Editing a nanobody against a Bacteroidota RNA-binding protein

The target is an RNA-binding protein from Bacteroidota, or possibly one domain of it: MYKKKDDRKNESLELKDVIREMLQNYHIEEKFDHTRLLASWERLMGKPIASRTSKLFVKDNVLFVRLTSAPLKSEMNLNKAKVLDIFKKEFGEKVLKDIVFQ

The starting nanobody, numbered sequentially along its chain, is: QVQLQESGGGLVQAGGSLKLSCTASGLTSSIKAMGWFRQIARKKREFVASINVSDGSTNYLDSVKGRFIISRDDAKNTLYLQMNSLKPEDTAVYYCAASNNPLLSGLVFSYDYWGQGTQVTVSS

This is the structural model for those sequences.
Amino acid sequence: MYKKKDDRKNESLELKDVIREMLQNYHIEEKFDHTRLLASWERLMGKPIASRTSKLFVKDNVLFVRLTSAPLKSEMNLNKAKVLDIFKKEFGEKVLKDIVFQ
Amino acid sequence: QVQLQESGGGLVQAGGSLKLSCTASGLTSSIKAMGWFRQIARKKREFVASINVSDGSTNYLDSVKGRFIISRDDAKNTLYLQMNSLKPEDTAVYYCAASNNPLLSGLVFSYDYWGQGTQVTVSS
Repeated sequence: MYKKKDDRKNESLELKDVIREMLQNYHIEEKFDHTRLLASWERLMGKPIASRTSKLFVKDNVLFVRLTSAPLKSEMNLNKAKVLDIFKKEFGEKVLKDIVFQ
Repeated sequence: QVQLQESGGGLVQAGGSLKLSCTASGLTSSIKAMGWFRQIARKKREFVASINVSDGSTNYLDSVKGRFIISRDDAKNTLYLQMNSLKPEDTAVYYCAASNNPLLSGLVFSYDYWGQGTQVTVSS
């Protein structure tokens, strides 16, 4: 009477728990990577670009950057691929899929 | 904190050569990249060449590649631009620039320090 059904229930509950824990750890690691990325903006881009940045955030693996200078915005858009590569080299190929300069 | 002084500009005939110099003074240990930009009258500043201070790697504007040579003398804190086979379209004010950040060396906004410029005029 005991065990066989309980053993399958225990295995199913363990698998559910492992999957939940993996998803939480993945989510935490992703948030840490984005936080580290945002903190690195001035170091990687330099003070002249950082001082002209009014808003900076990540959503859906896209880095959104609001710039206060139209000439800078134009220059950054022409160099989007290079900027994106800098972040991919620092934080991995999957950290960002795109950058948007506003 | 860093001062840049250009010299070596002037009038030269097409096909001729000039060598520009830029001496850096002040807190020069912070400099990670140096470059040359030029400004044709009433146009935006245009990247010409850059050099990474650490590894000596260089980048050039395509239209000057093979004609211009950027180099640096660490002991003298001096940047050079050897300009050969000059054309009238090379006529511009040439600016020396220095950056504390080597990563975006082709961008004007990556440079923290600027010289006052030196005129280069190429006659036909």

Every structure and effect on binding described here comes from computation, not from an experiment.

What does N101S+V108A, in the binder's CDR3 loop, do to the starting design, the first parent?

Result: The modelled interaction gets weaker. N101 hydrogen-bonds to the backbone of target R43 and L44, whereas serine bonds to that of M45. Binder position 108 loses its backbone bond to target E75, and the pose shifts. Neither edit can be blamed alone, and the parent stays.

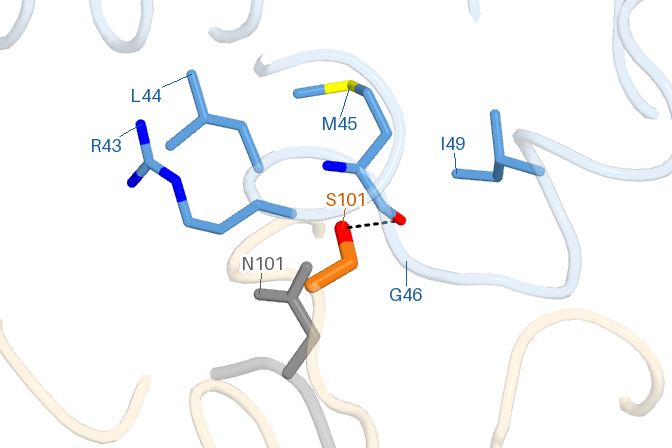
N101S beside target R43, L44, M45, G46 and I49, with the old side chain gray, the new one orange and target residues blue. These views use one predicted model apiece and draw its polar contacts as dashes; the text follows the consensus of the predictions, so the two can differ.

How does N101E fare?

Result: It is expected to hurt badly. The mutant has no reliable pose, so its contacts are unknown. Glutamate's side chain cannot donate hydrogen bonds as asparagine's does, which plausibly makes it a poor partner for the target backbone at R43 and L44.

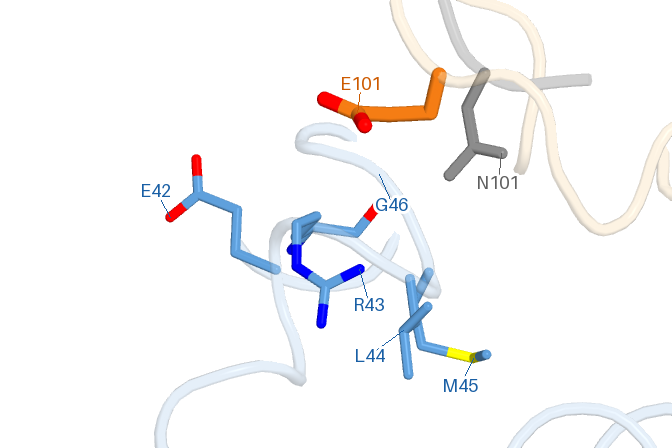
N101E with target E42, R43, L44, M45 and G46.

What happens with L104Y?

Result: The modelled interaction gets much weaker, and the binder cannot be placed with confidence. L104 nestles against target M45, K82, V83 and I86. This largely nonpolar patch may lack room for a rigid ring with a polar tip.

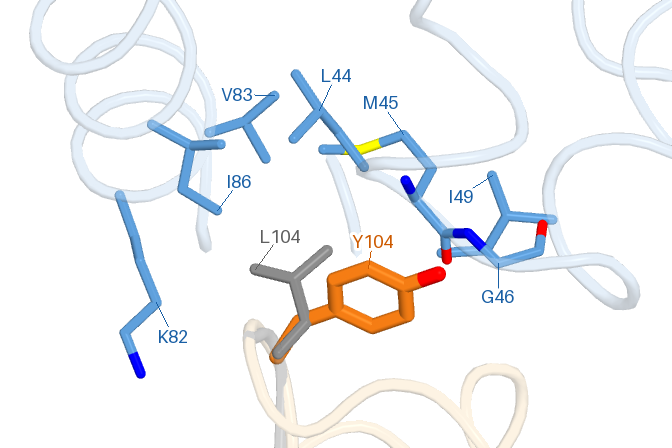
L104Y laid onto the parent's pose, with target residues including M45, K82, V83 and I86.

Does Y111F+D112A help or hurt?

Result: The pair is expected to hurt. Binder position 111 still grazes target P48, and 112 still rests against it, while binder L104 loses contact with target K82. The contacts at the edited positions do not explain the decline.

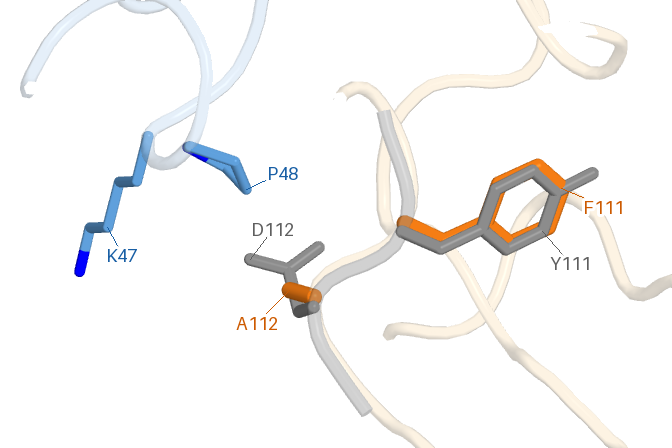
Y111F+D112A with target K47 and P48.

What does adding a hydroxyl through F109Y do?

Result: The modelled interaction is about unchanged, and the parent is kept. Either ring lies against target R52, P71 and L72, although binder N101 loses its touch on target G46. The hydroxyl seems tolerated but finds no bonding partner.

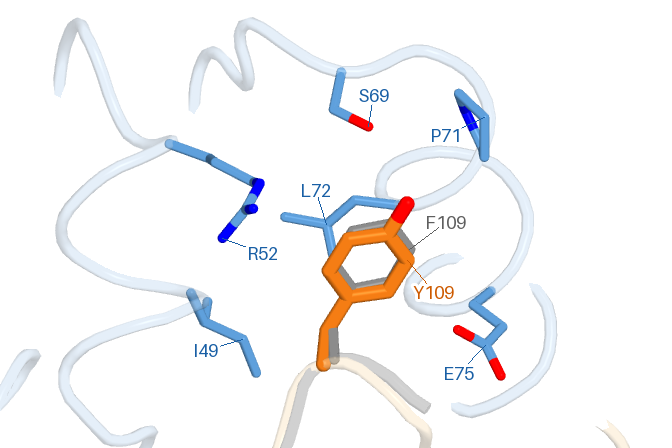
F109Y among target I49, R52, S69, P71, L72 and E75.

How does V108A+Y111H compare with the parent?

Result: Its modelled interaction is weaker. A108 keeps the backbone bond to target E75, and H111 brushes target P48 as tyrosine does. Elsewhere, binder N101 and L104 lose contact with target G46 and V83, respectively, so the cost may be indirect.

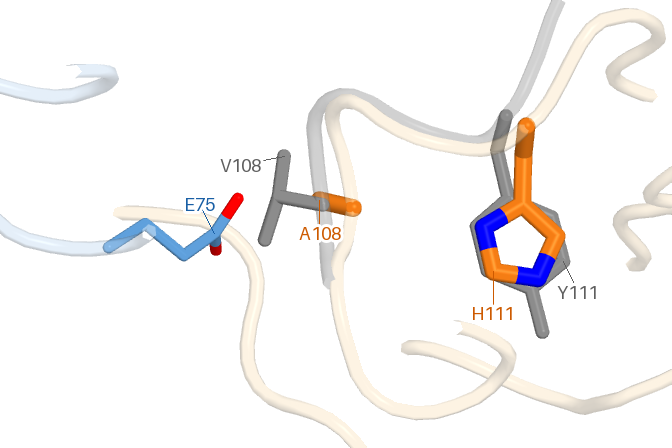
V108A+Y111H with target E75.

What follows from shortening a side chain with L103V?

Result: The edit is expected to hurt. Leucine touches target L44 and I86, while valine touches M45 and I86. Neighboring binder L104 trades target M45 and V83 for N79, suggesting that valine unsettles the loop's nonpolar packing.

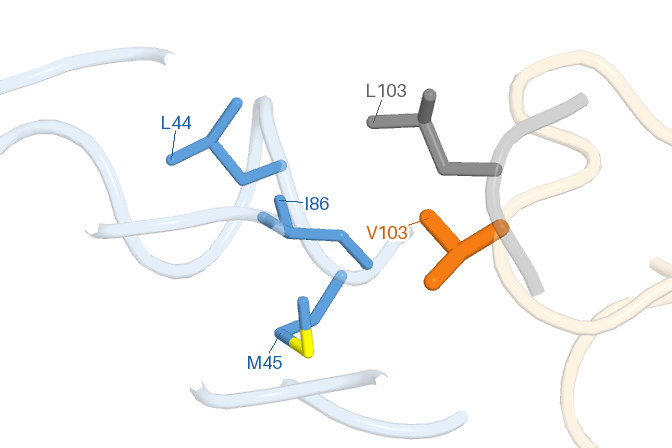
L103V beside target L44, M45 and I86.

What about L103N at the same position?

Result: The modelled interaction gets stronger, and this mutant becomes the parent. Asparagine keeps the contact with target I86 and replaces packing against L44 with a hydrogen bond to its backbone. That bond, which the leucine and valine side chains cannot make, apparently outweighs the contacts lost by binder L104 with target K82 and by binder L107 with target N79.

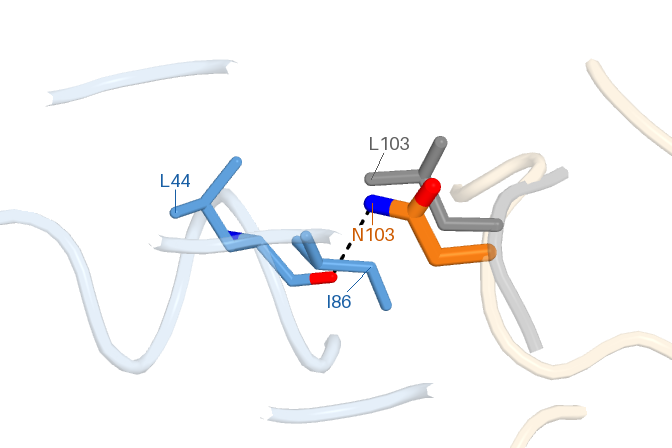
L103N beside target L44 and I86.

What does S105P+G106T do to this parent?

Result: It is expected to help, and both edits are carried forward. Neither position contacts the target steadily before or after, though binder F109 now reaches target I49. Proline and threonine allow less backbone freedom than the residues they replace and may steady the loop, but their shares cannot be separated.

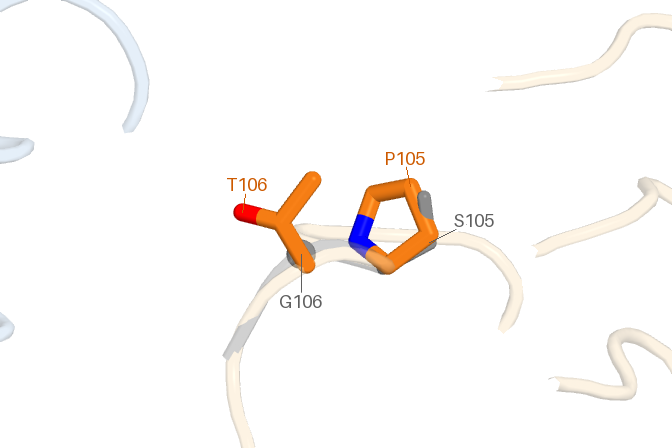
S105P+G106T, with no target residue near enough to draw.

How does L104D+L107W turn out?

Result: The modelled interaction becomes far weaker, leaving no dependable pose. In the parent, L104 lies against target M45, M76, V83 and I86, and L107 against target E75. Burying a charge in that nonpolar patch is probably costly, and tryptophan's bulk may contribute.

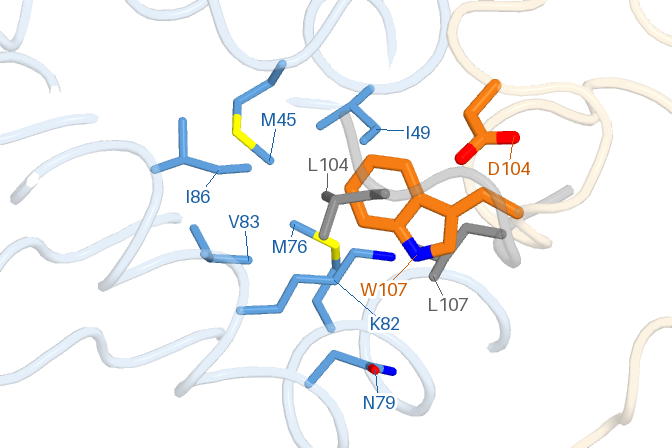
L104D+L107W with target residues including M45, M76, V83 and I86.

What is the effect of Y111M?

Result: Predicted binding stays about level, so the edit is not adopted. Methionine, like tyrosine, only skims target P48. Binder L104 and L107 regain target K82 and N79, and binder V108 gains a backbone bond to target E75, while binder F109 loses target I49. These changes seem to balance out.

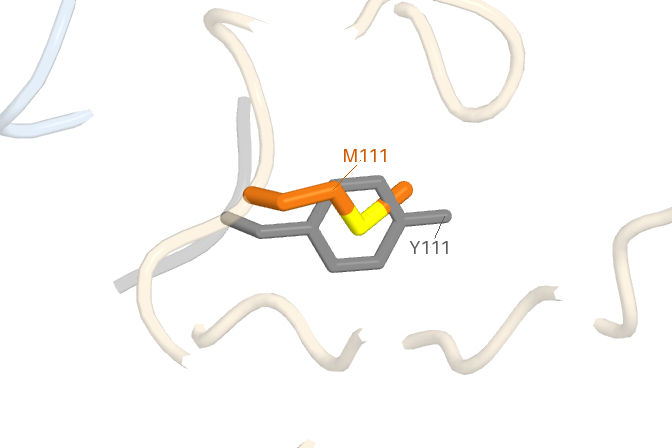
Y111M, with no target residue close enough to show.

Which way does F109L+S110N move the prediction?

Result: It is expected to hurt greatly. L109 keeps target R52 and L72 and adds P48, but lacks the ring's contacts with I49 and P71. Binder position 110 remains peripheral, and binder D112 loses target P48. Losing the broad aromatic face is a plausible cause, though S110N may share the blame.

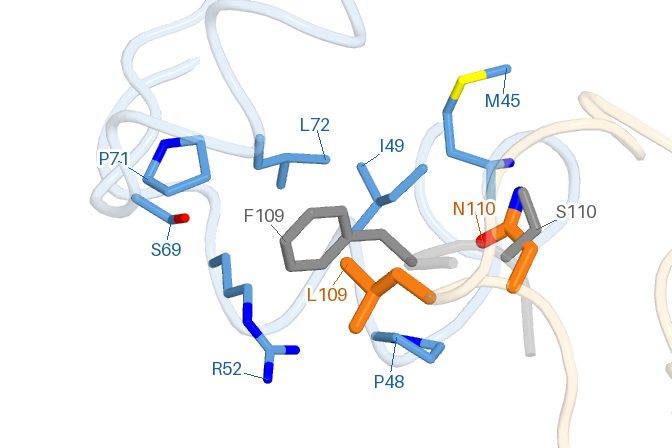
F109L+S110N with target residues including P48, I49, R52, P71 and L72.

What comes of L104W+S110L?

Result: The modelled interaction gets much weaker, and no trustworthy pose emerges. Like tyrosine, tryptophan may be too large for leucine's place by target M45 and I86. Binder S110 only grazes target I49, but replacing it could also disturb the loop.

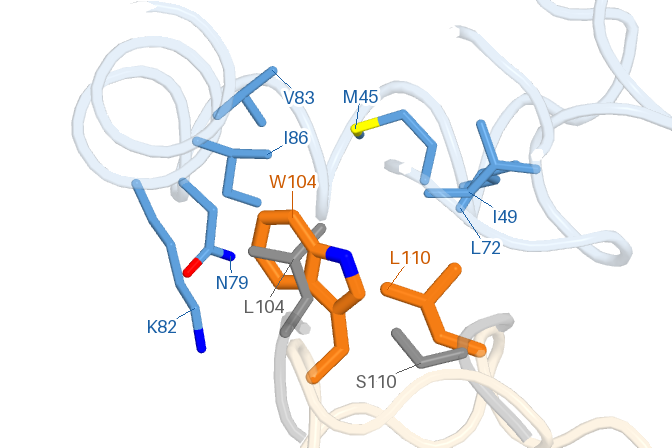
L104W+S110L with target residues including M45, I49, V83 and I86.

How does the parent respond to S110G+Y111M?

Result: The modelled interaction gets stronger, making this mutant the new parent. G110 has no steady target contact, and M111 still only skims target P48. Binder T106 gains a hydrogen bond to target K82, and the L107 and V108 contacts seen with Y111M return, while some packing against target I49, V83 and I86 is lost. Since Y111M alone is neutral, glycine seems to make the difference, perhaps by letting the loop resettle with or without methionine's help.

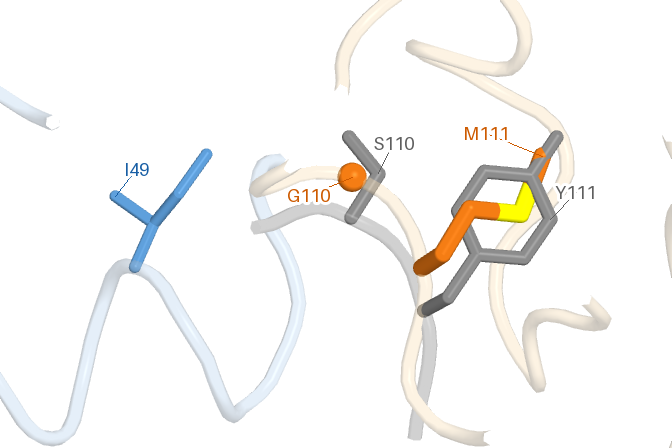
S110G+Y111M with target I49.

What does N103D+F109I bring?

Result: It is expected to hurt severely, and the pose becomes uncertain. Aspartate lacks the amide donor that probably bonds N103 to the backbone of target L44. Isoleucine lacks the ring that covers target R52, P71 and L72. Either loss could be responsible.

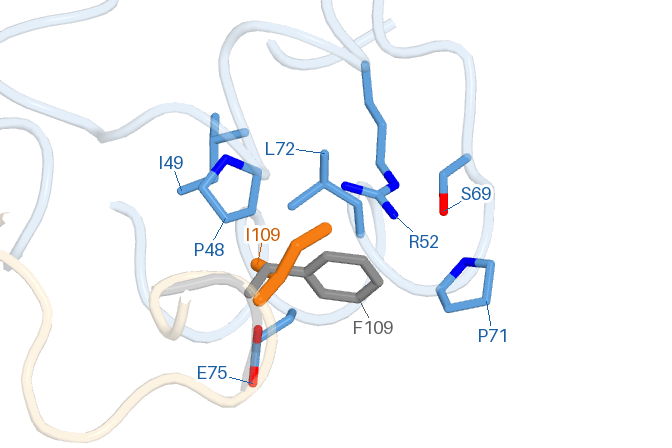
F109I laid onto the parent's pose, with target residues including R52, P71, L72 and E75.

Is N101F+V108K a gain or a loss?

Result: The modelled interaction is far weaker. F101 leans on target R43 and G46 but loses asparagine's bonds to the R43 and L44 backbone. K108 retains the backbone bond to target E75. The lost bonds fit the other results at binder position 101, although lysine's effect is not isolated.

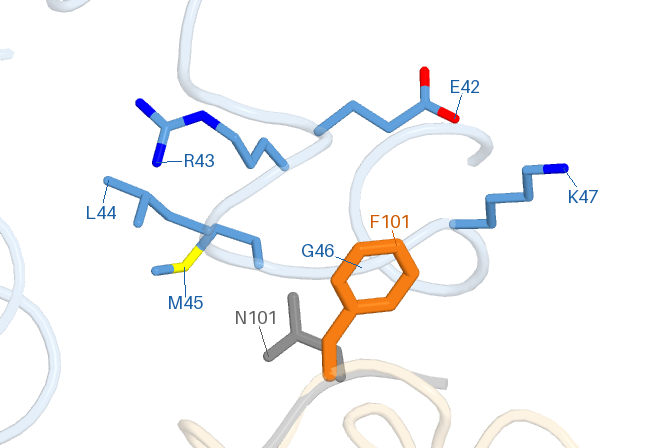
N101F beside target residues E42 through K47.

What happens with T106W+F109Y?

Result: The pair is expected to hurt considerably. W106 swaps threonine's bond to target K82 for packing there and a bond to N79. Y109 loses target P71 and a backbone bond to E75, while binder L107 and V108 let go of target N79 and E75. F109Y is neutral in the starting design, so tryptophan is the likelier cause, though the parent has since changed.

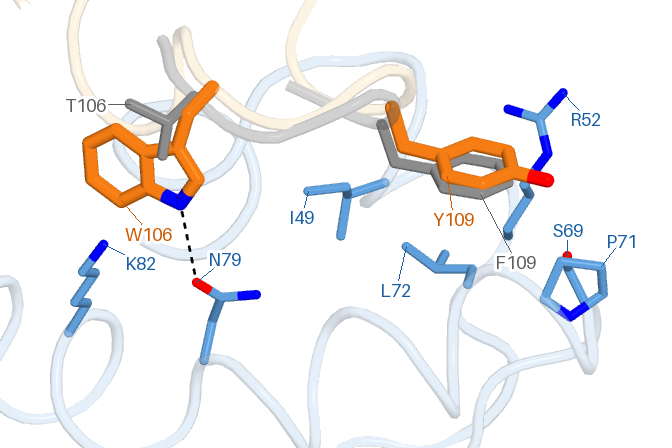
T106W+F109Y with target residues including R52, P71, L72, N79 and K82.

How does L104N+T106A fare?

Result: The modelled interaction gets much weaker. N104 bonds to the backbone of target M45 but loses I86, and A106 cannot keep threonine's bond to target K82. Binder N101 also switches a backbone partner from target R43 to M45. The new bonds apparently do not repay these losses.

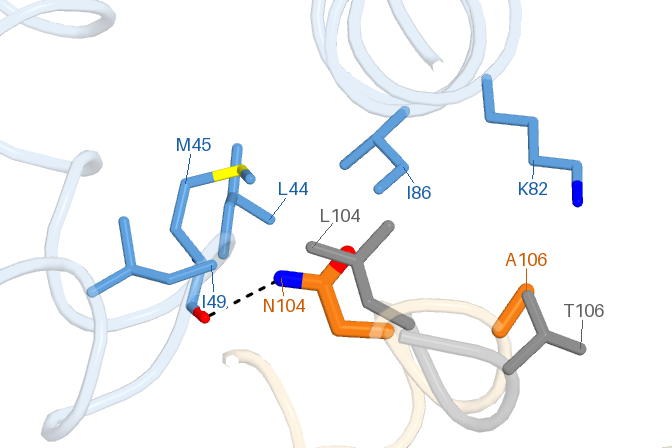
L104N+T106A with target L44, M45, I49, K82 and I86.

The best design carries L103N+S105P+G106T+S110G+Y111M and has a confidently modelled interface, with predicted binding far stronger than at the start: QVQLQESGGGLVQAGGSLKLSCTASGLTSSIKAMGWFRQIARKKREFVASINVSDGSTNYLDSVKGRFIISRDDAKNTLYLQMNSLKPEDTAVYYCAASNNPNLPTLVFGMDYWGQGTQVTVSS

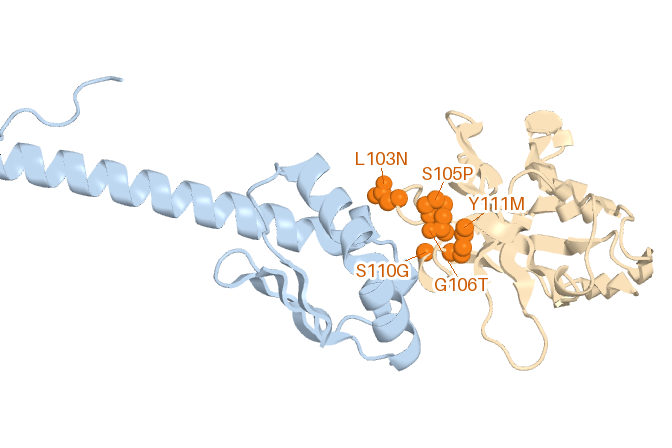
The whole final complex, with the target pale blue, the binder pale orange and side chains that differ from the start as orange spheres.

The predictions favor a CDR3 loop that combines hydrogen bonds with closely fitted packing on the target's helices. Binder positions 101 and 103 do best as asparagine, bonding to the target backbone around R43 and L44. Position 104 favors leucine against target M45 and I86, and 109 favors an aromatic ring against target R52, P71 and L72. In support, binder T106 bonds to target K82, binder L107 rests on target E75 and N79, the binder backbone at 108 and 109 bonds to E75, and binder D112 meets target P48. Proline at 105 and glycine at 110, each introduced with another edit, may help by shaping the loop.

The predictions disfavor replacing binder N101, putting valine at 103, or placing aromatic, polar or charged residues at 104. On the less certain evidence of paired edits, they also argue against aspartate at 103, tryptophan at 106 or 107, replacing V108, and removing the ring at 109.